The target is a DUF3846 domain-containing protein from Tissierellales.

Target sequence: MGKIEERIRILKIEPQKVSYEKEINNDLEGIQGEVEGLFECIYLDEDCILVCNEEGKLNGMELNRRVGNDIIAGPFFIVGDSNDGEFISLTDEQVEQYKKEFSEIQEFTGEEPEAQAWMEFREFEF

Starting nanobody, numbered sequentially along the chain: QVQLQESGGGLVQPGGSLRLSCAASGRTSTFVSVSWFRQAPGKEREFVATAYRNLGQIFYADSVQGRFTVSRDNAKNTVYLQMNSLKPEDTAVYYCAIKEQVSRGSTERYWGQGTQVTVSS

The two are predicted to dock like this:
Amino acid sequence: MGKIEERIRILKIEPQKVSYEKEINNDLEGIQGEVEGLFECIYLDEDCILVCNEEGKLNGMELNRRVGNDIIAGPFFIVGDSNDGEFISLTDEQVEQYKKEFSEIQEFTGEEPEAQAWMEFREFEF
Amino acid sequence: QVQLQESGGGLVQPGGSLRLSCAASGRTSTFVSVSWFRQAPGKEREFVATAYRNLGQIFYADSVQGRFTVSRDNAKNTVYLQMNSLKPEDTAVYYCAIKEQVSRGSTERYWGQGTQVTVSS
Repeated sequence: MGKIEERIRILKIEPQKVSYEKEINNDLEGIQGEVEGLFECIYLDEDCILVCNEEGKLNGMELNRRVGNDIIAGPFFIVGDSNDGEFISLTDEQVEQYKKEFSEIQEFTGEEPEAQAWMEFREFEF
Repeated sequence: QVQLQESGGGLVQPGGSLRLSCAASGRTSTFVSVSWFRQAPGKEREFVATAYRNLGQIFYADSVQGRFTVSRDNAKNTVYLQMNSLKPEDTAVYYCAIKEQVSRGSTERYWGQGTQVTVSS
């Protein structure tokens, strides 16, 4: 078993803000606190994960950034993925990579196809 | 595309136990999370529990913490919800859901059809 970090360095991205680094507790409370609820993981590559609110659009959170074919709503963060499938701290290189990727503070009308929950609407109702 | 089928529901008395199963079929090699939800008549669907790929800790709703346990049998592509100390308030249709990554920045959630759990004397 590799060593599990109790606190991890992440890159936090919030709507209308430049990204920033912070340390958080590597547990349910720490992670859910950062995204303000139940979270989901979106794998960006073999080494990094995007963690966001699972229902950000359904919860009416502010649109944040475009990622792939989606627009993420609400605060999210980037964190490392270990060979053992654990969340781990980002390296300095990863921090710089994602600061560049998310450097543009994007604006959305709310009418974009990717901003609508209708394609994912059938997933559940709350 | 993944298809899910829940089973194991039924009628049980308060204090009893049931074990729900969620069998996955279709091709899936990378799941993000596995969750259980429930919905009582006339109420909104509510969260029960979620297991994440990258976190050993399973998140349970307060109302079921200590009574319900999620487990997996990867050989059978099946997720289980062990429900102990059942209460009338646990009466609902229970749904399993799996989130799977379909491309960079995109996930999809797949739902089962649900299985009825009724806790009544």

All structures and binding changes described here are computed predictions, not experimental observations.

## Mutant 1: I58L and T107S

In the binder, CDR2's I58 grazes target L28, and CDR3's T107 hydrogen-bonds to target E40. What do the conservative mutations I58L and T107S do?

Result: The predicted effect is negative, and the starting design remains the reference. No reliable pose emerges, so contacts cannot explain the loss.

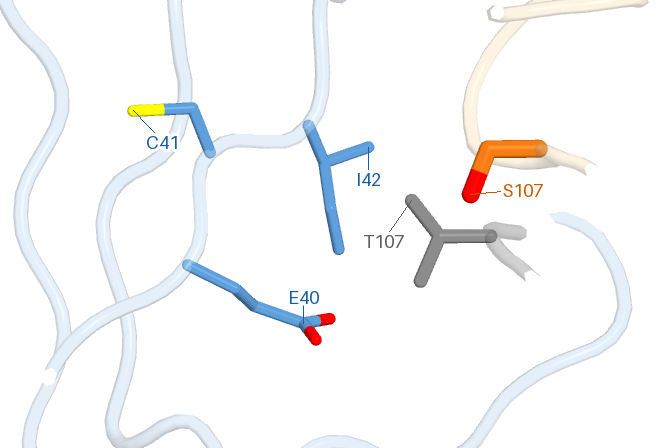
T107S is shown near target E40, C41 and I42, with the old side chain gray, the new one orange and target residues blue. Only one of the repeated predictions is pictured each time, with dashes for its possible hydrogen bonds; the discussion ignores those that don't recur across predictions.

## Mutant 2: K99H and R109H

CDR3's K99 and R109 form salt bridges with target E40 and E54, respectively, and R109 also touches target F124. How do K99H and R109H fare?

Result: The pair is predicted to be neutral and is not kept. Both bridges disappear, though H99 still touches E40. New contacts, including a backbone hydrogen bond from binder G105 to target Y43, may compensate.

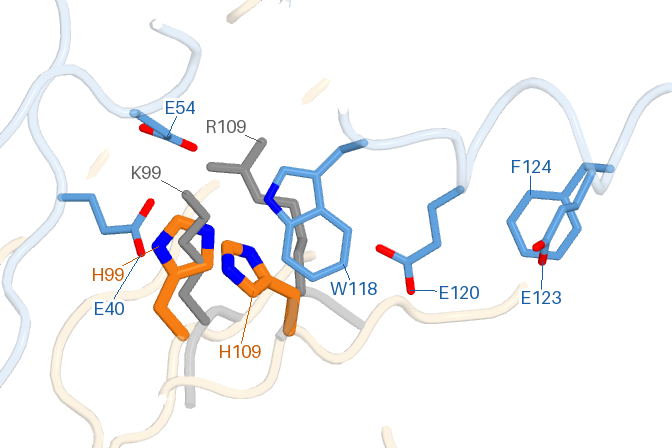
R109H and K99H are shown with target E40, E54, E120 and F124.

## Mutant 3: I58V and R109K

I58V shortens the side chain grazing target L28, while R109K keeps a positive charge facing target E54. Which way does the prediction move?

Result: Predicted affinity rises, and this mutant becomes the reference. V58 still brushes L28, and K109 keeps the salt bridge but loses target F124. These contacts do not explain the gain.

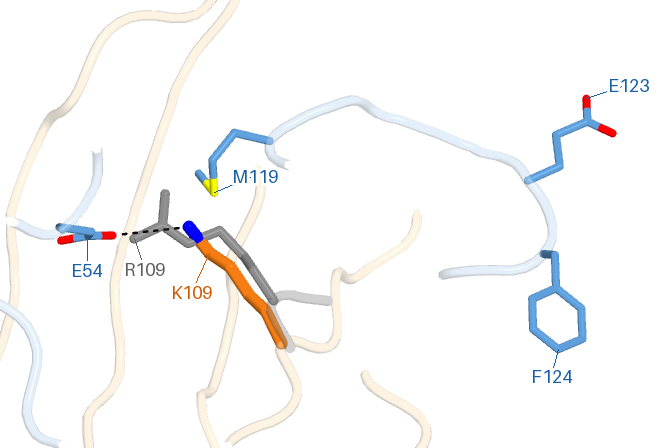
R109K is shown with target E54, E123 and F124.

## Mutant 4: R53W and L55I

In CDR2, R53 hydrogen-bonds to target Y43 and pairs with target D81, while L55 rests against target D27, L28 and I31. What follows from R53W and L55I?

Result: This is expected to be a much weaker binder, and it has no dependable pose. Tryptophan cannot replace the salt bridge, and isoleucine may fit differently, but neither mutation is isolated.

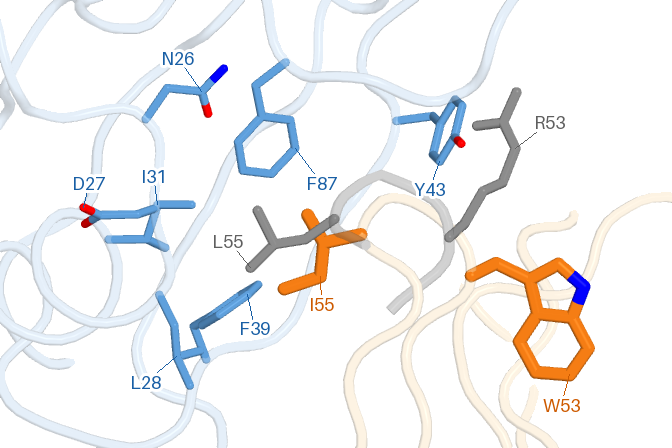
L55I and R53W are shown with target L28, I31, F39 and Y43.

## Mutant 5: Y52G and G105S

CDR2's Y52 lies against target F39 and hydrogen-bonds to its backbone. CDR3's G105 bonds backbone to backbone with target Y43. What happens with Y52G and G105S?

Result: The pair is predicted to be strongly deleterious, and the pose is uncertain. Removing the ring may leave a gap, or the CDR3 loop may need glycine's flexibility.

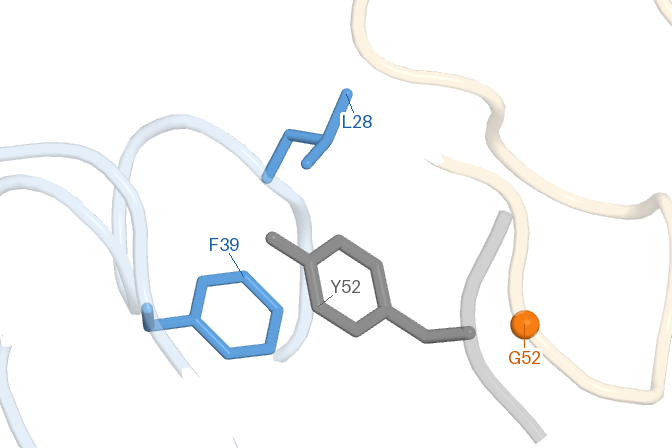
Y52G is laid onto the earlier design's pose, near target L28 and F39.

## Mutant 6: Y52L and K99S

Y52L replaces the ring on target F39 with a smaller hydrophobic group. K99S removes a lysine that now bridges target E40 and E54. How does the complex respond?

Result: The mutations are predicted to stabilize the complex greatly, giving a new reference. The pose shifts: L52 settles against target G85, E86 and F87, while S99 makes no lasting contact. Binder F47 reaches target L28, and binder R53 and G56 bond to the backbone of target S82 and D84, although binder N54 loses hydrogen bonds. The gain probably reflects this reseating, which either mutation could drive.

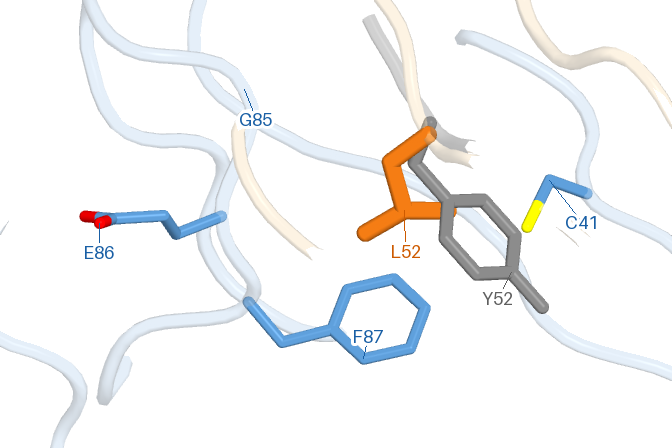
Y52L is shown with target G85, E86 and F87, the old binder laid onto the new pose.

## Mutant 7: L52F and G105N

Binder L52 sits against target G85, E86 and F87, and binder G105 bonds to the backbone of target Y43. What do the larger residues of L52F and G105N bring?

Result: Predicted affinity falls sharply. F52 reaches target F39 and C41 but leaves E86, and N105 keeps the backbone bond. Binder R53 loses target S82 and binder R104 loses packing with target L44, suggesting that the added bulk displaces neighbours.

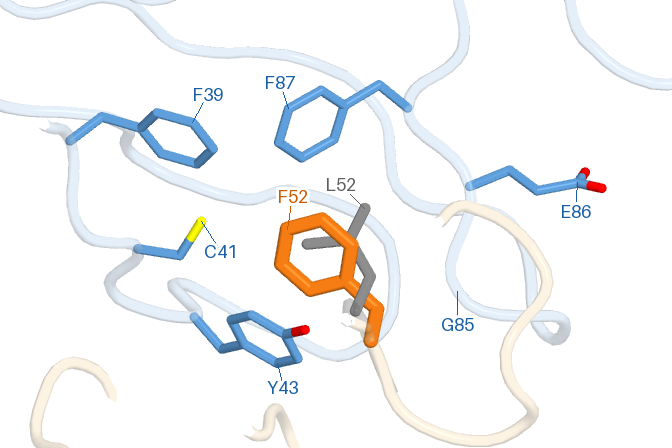
L52F is shown with target F39, C41, G85 and F87.

## Mutant 8: G56H and K109M

CDR2's G56 makes a backbone hydrogen bond with target D84. Binder K109 pairs with target E54 and touches target E123. What is the effect of G56H and K109M?

Result: The mutant is expected to be a weaker binder. H56 touches D84 without the backbone bond, and uncharged M109 has no stable partner. Either loss could matter, though mutant 2 tolerated losing the E54 bridge.

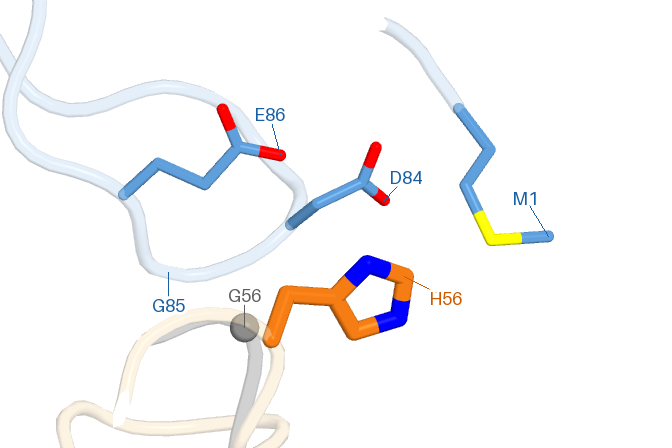
G56H is shown with target D84, G85 and E86.

## Mutant 9: F59S and Y110F

CDR2's F59 nestles among target D27, L28, I31, F39 and F87, whereas CDR3's Y110 has no persistent contact. Where do F59S and Y110F lead?

Result: The predicted effect is strongly negative. The pose moves, leaving S59 only skimming target L38 and E54, and F110 makes no steady contact. Serine's inability to fill the largely hydrophobic patch is the likelier cause.

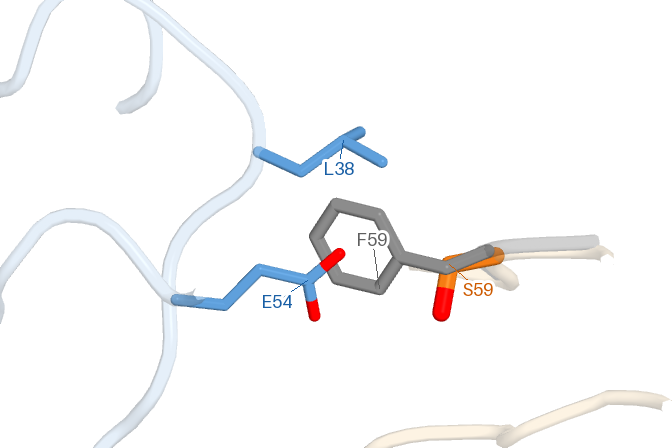
F59S is shown with target L38 and E54, the old binder laid onto the new pose.

## Mutant 10: Q57N and Q101N

CDR2's Q57 touches target I4 and E86 and hydrogen-bonds to target N26 and the backbone of G85 and F87. CDR3's Q101 bonds to the backbone of target Y43. What if Q57N and Q101N shorten both amides?

Result: The pair is predicted to destabilize the complex severely. N57 loses I4 and the F87 bond, while N101 touches Y43 without bonding. The shorter side chains probably cannot reach those backbone partners.

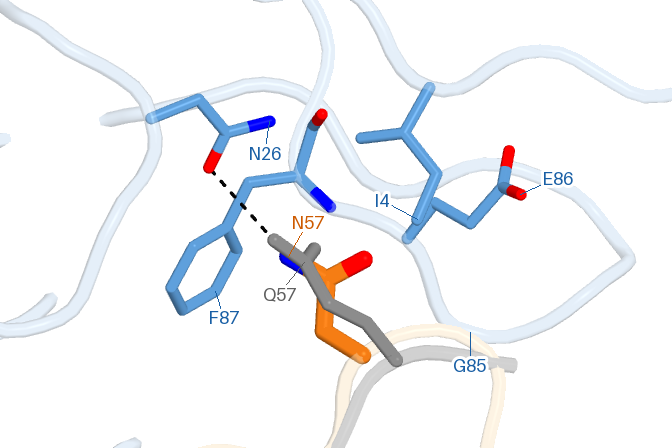
Q57N is shown with target I4, N26, G85, E86 and F87.

## Mutant 11: F31I and V32D

In CDR1, F31 makes no regular contact, and V32 leans on target C41 and Y43. How do F31I and V32D change things?

Result: They are predicted to be beneficial, and the mutant becomes the reference. Binder I31 stays out of steady contact, while D32 touches Y43 and adds a backbone hydrogen bond to it. Binder R104 gains a salt bridge with target D45, and binder T107 bonds to Y43's backbone. These may outweigh the bonds lost from binder R53 to target Y43 and from R104 to target L44.

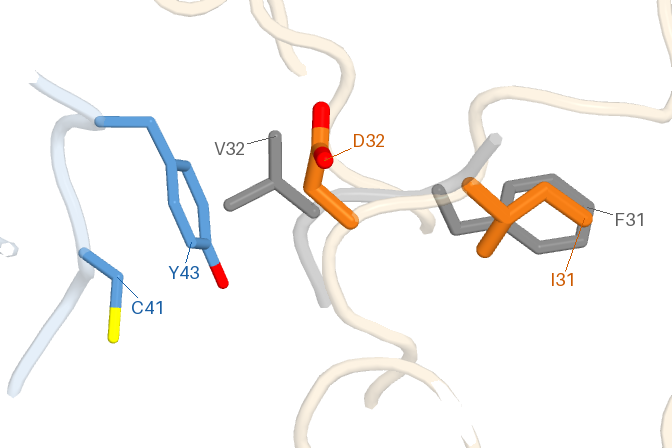
V32D and F31I are shown with target C41 and Y43.

## Mutant 12: D32V and N54R

D32V restores valine beside target Y43. N54R replaces a CDR2 asparagine bonded to the backbone of target N83. What is the net effect?

Result: Predicted affinity falls. V32 regains target C41 but lacks the Y43 bond, and binder R104 loses its bridge to target D45. R54 only brushes target N83 and D84, perhaps because it is too long for asparagine's bond.

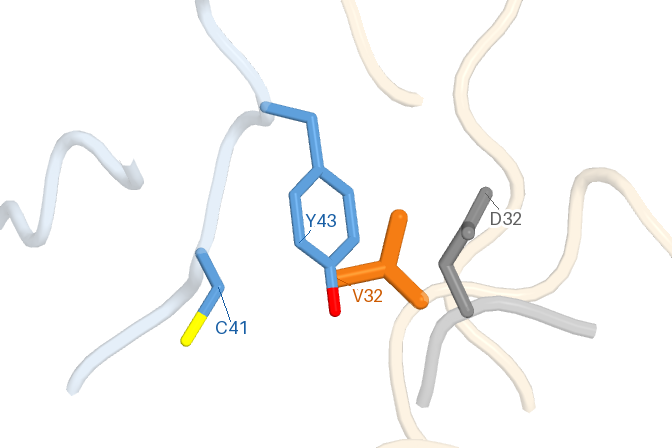
D32V is shown with target C41 and Y43.

## Mutant 13: D32V and S33T

Binder D32 bonds to target Y43, which its CDR1 neighbour S33 only grazes. What happens when D32V is paired with S33T?

Result: Predicted affinity is about unchanged, and the reference stands. V32 and T33 both touch target C41, while the bridge to target D45 again disappears. Unless T33 compensates, this points to N54R as mutant 12's liability and leaves D32's share in mutant 11 uncertain.

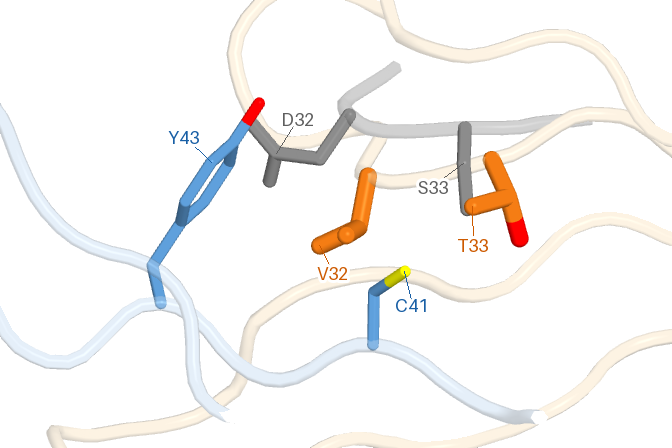
D32V and S33T are shown with target C41 and Y43.

## Mutant 14: S33T and V102I

Binder S33 lightly touches target Y43, and CDR3's V102 has no consistent partner. What comes of enlarging them with S33T and V102I?

Result: The change is predicted to be neutral and is not adopted. T33 meets target C41 and Y43, possibly offsetting the loss of binder D32's backbone bond. I102 finds no steady contact.

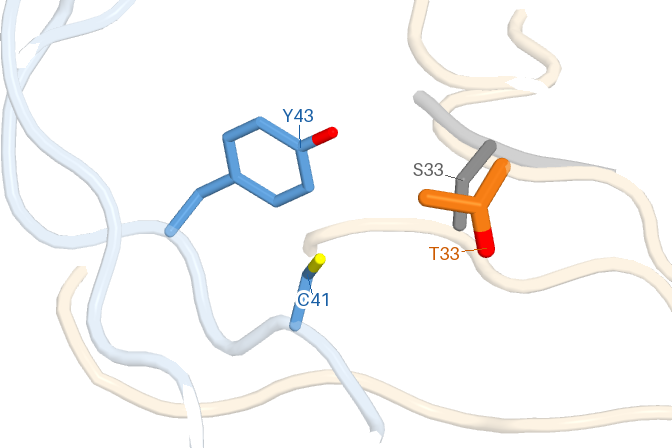
S33T is shown with target C41 and Y43.

## Mutant 15: G56K and G105H

Binder G56 and G105 make backbone hydrogen bonds with target D84 and Y43, respectively. How do G56K and G105H perform?

Result: A much weaker binder is expected. K56 keeps its backbone bond and adds a salt bridge with target E86. H105 touches target L44 and V67 but loses the Y43 bond, while binder R53 loses its bridge to target D81 and binder R104 loses packing with L44 and D45. The new side chains may crowd both loops.

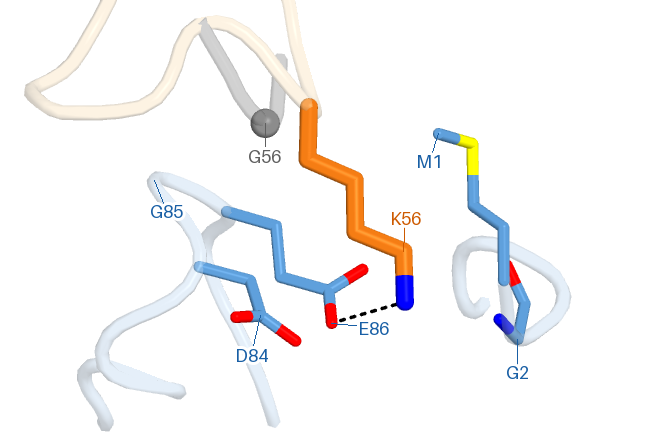
G56K is shown with target G2, D84 and E86.

## What the predictions favor

The best design is mutant 11, which carries F31I, V32D, Y52L, I58V, K99S and R109K. Its modelled interface is confident, and its predicted affinity is far above the start's.

Final sequence: QVQLQESGGGLVQPGGSLRLSCAASGRTSTIDSVSWFRQAPGKEREFVATALRNLGQVFYADSVQGRFTVSRDNAKNTVYLQMNSLKPEDTAVYYCAISEQVSRGSTEKYWGQGTQVTVSS

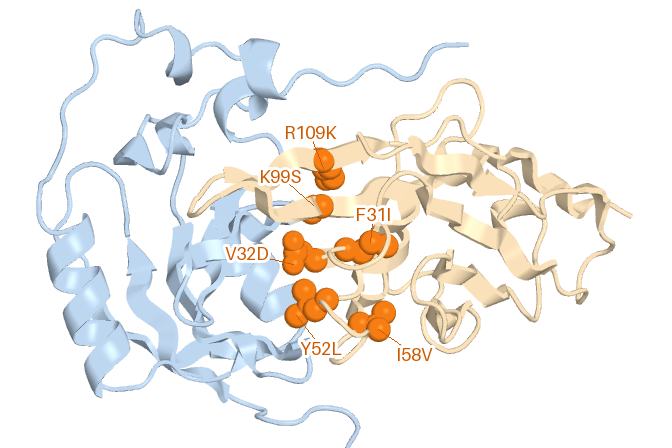
The final complex shows the target in pale blue, the binder in pale orange and side chains that differ from the start as orange spheres.

Mutations always came in pairs, so preferences at single positions are inferences. The predictions favor a large hydrophobic residue at binder 59, against target L28, I31, F39 and F87, with framework F47 covering target L28 and L38. Binder 52 does best with leucine against target G85 to F87, in the design that also has S99.

Backbone hydrogen bonds carry much of the rest. Binder N54, G56 and Q57 follow the target's N83 to F87 stretch, while binder Q101, G105 and T107 bond to the backbone of target Y43. This favors glutamine's reach at 57 and 101, asparagine at 54, and glycine at 56 and 105. Positive binder residues meet the target's acids: R53 pairs with D81, R104 with D45 and E101, R45 with E54 and E55, and K109 with E54.

Binder positions 32, 33 and 102 appear more forgiving. The predictions argue against shrinking F59, shortening the two glutamines or replacing the two glycines, even when a new side chain adds a salt bridge.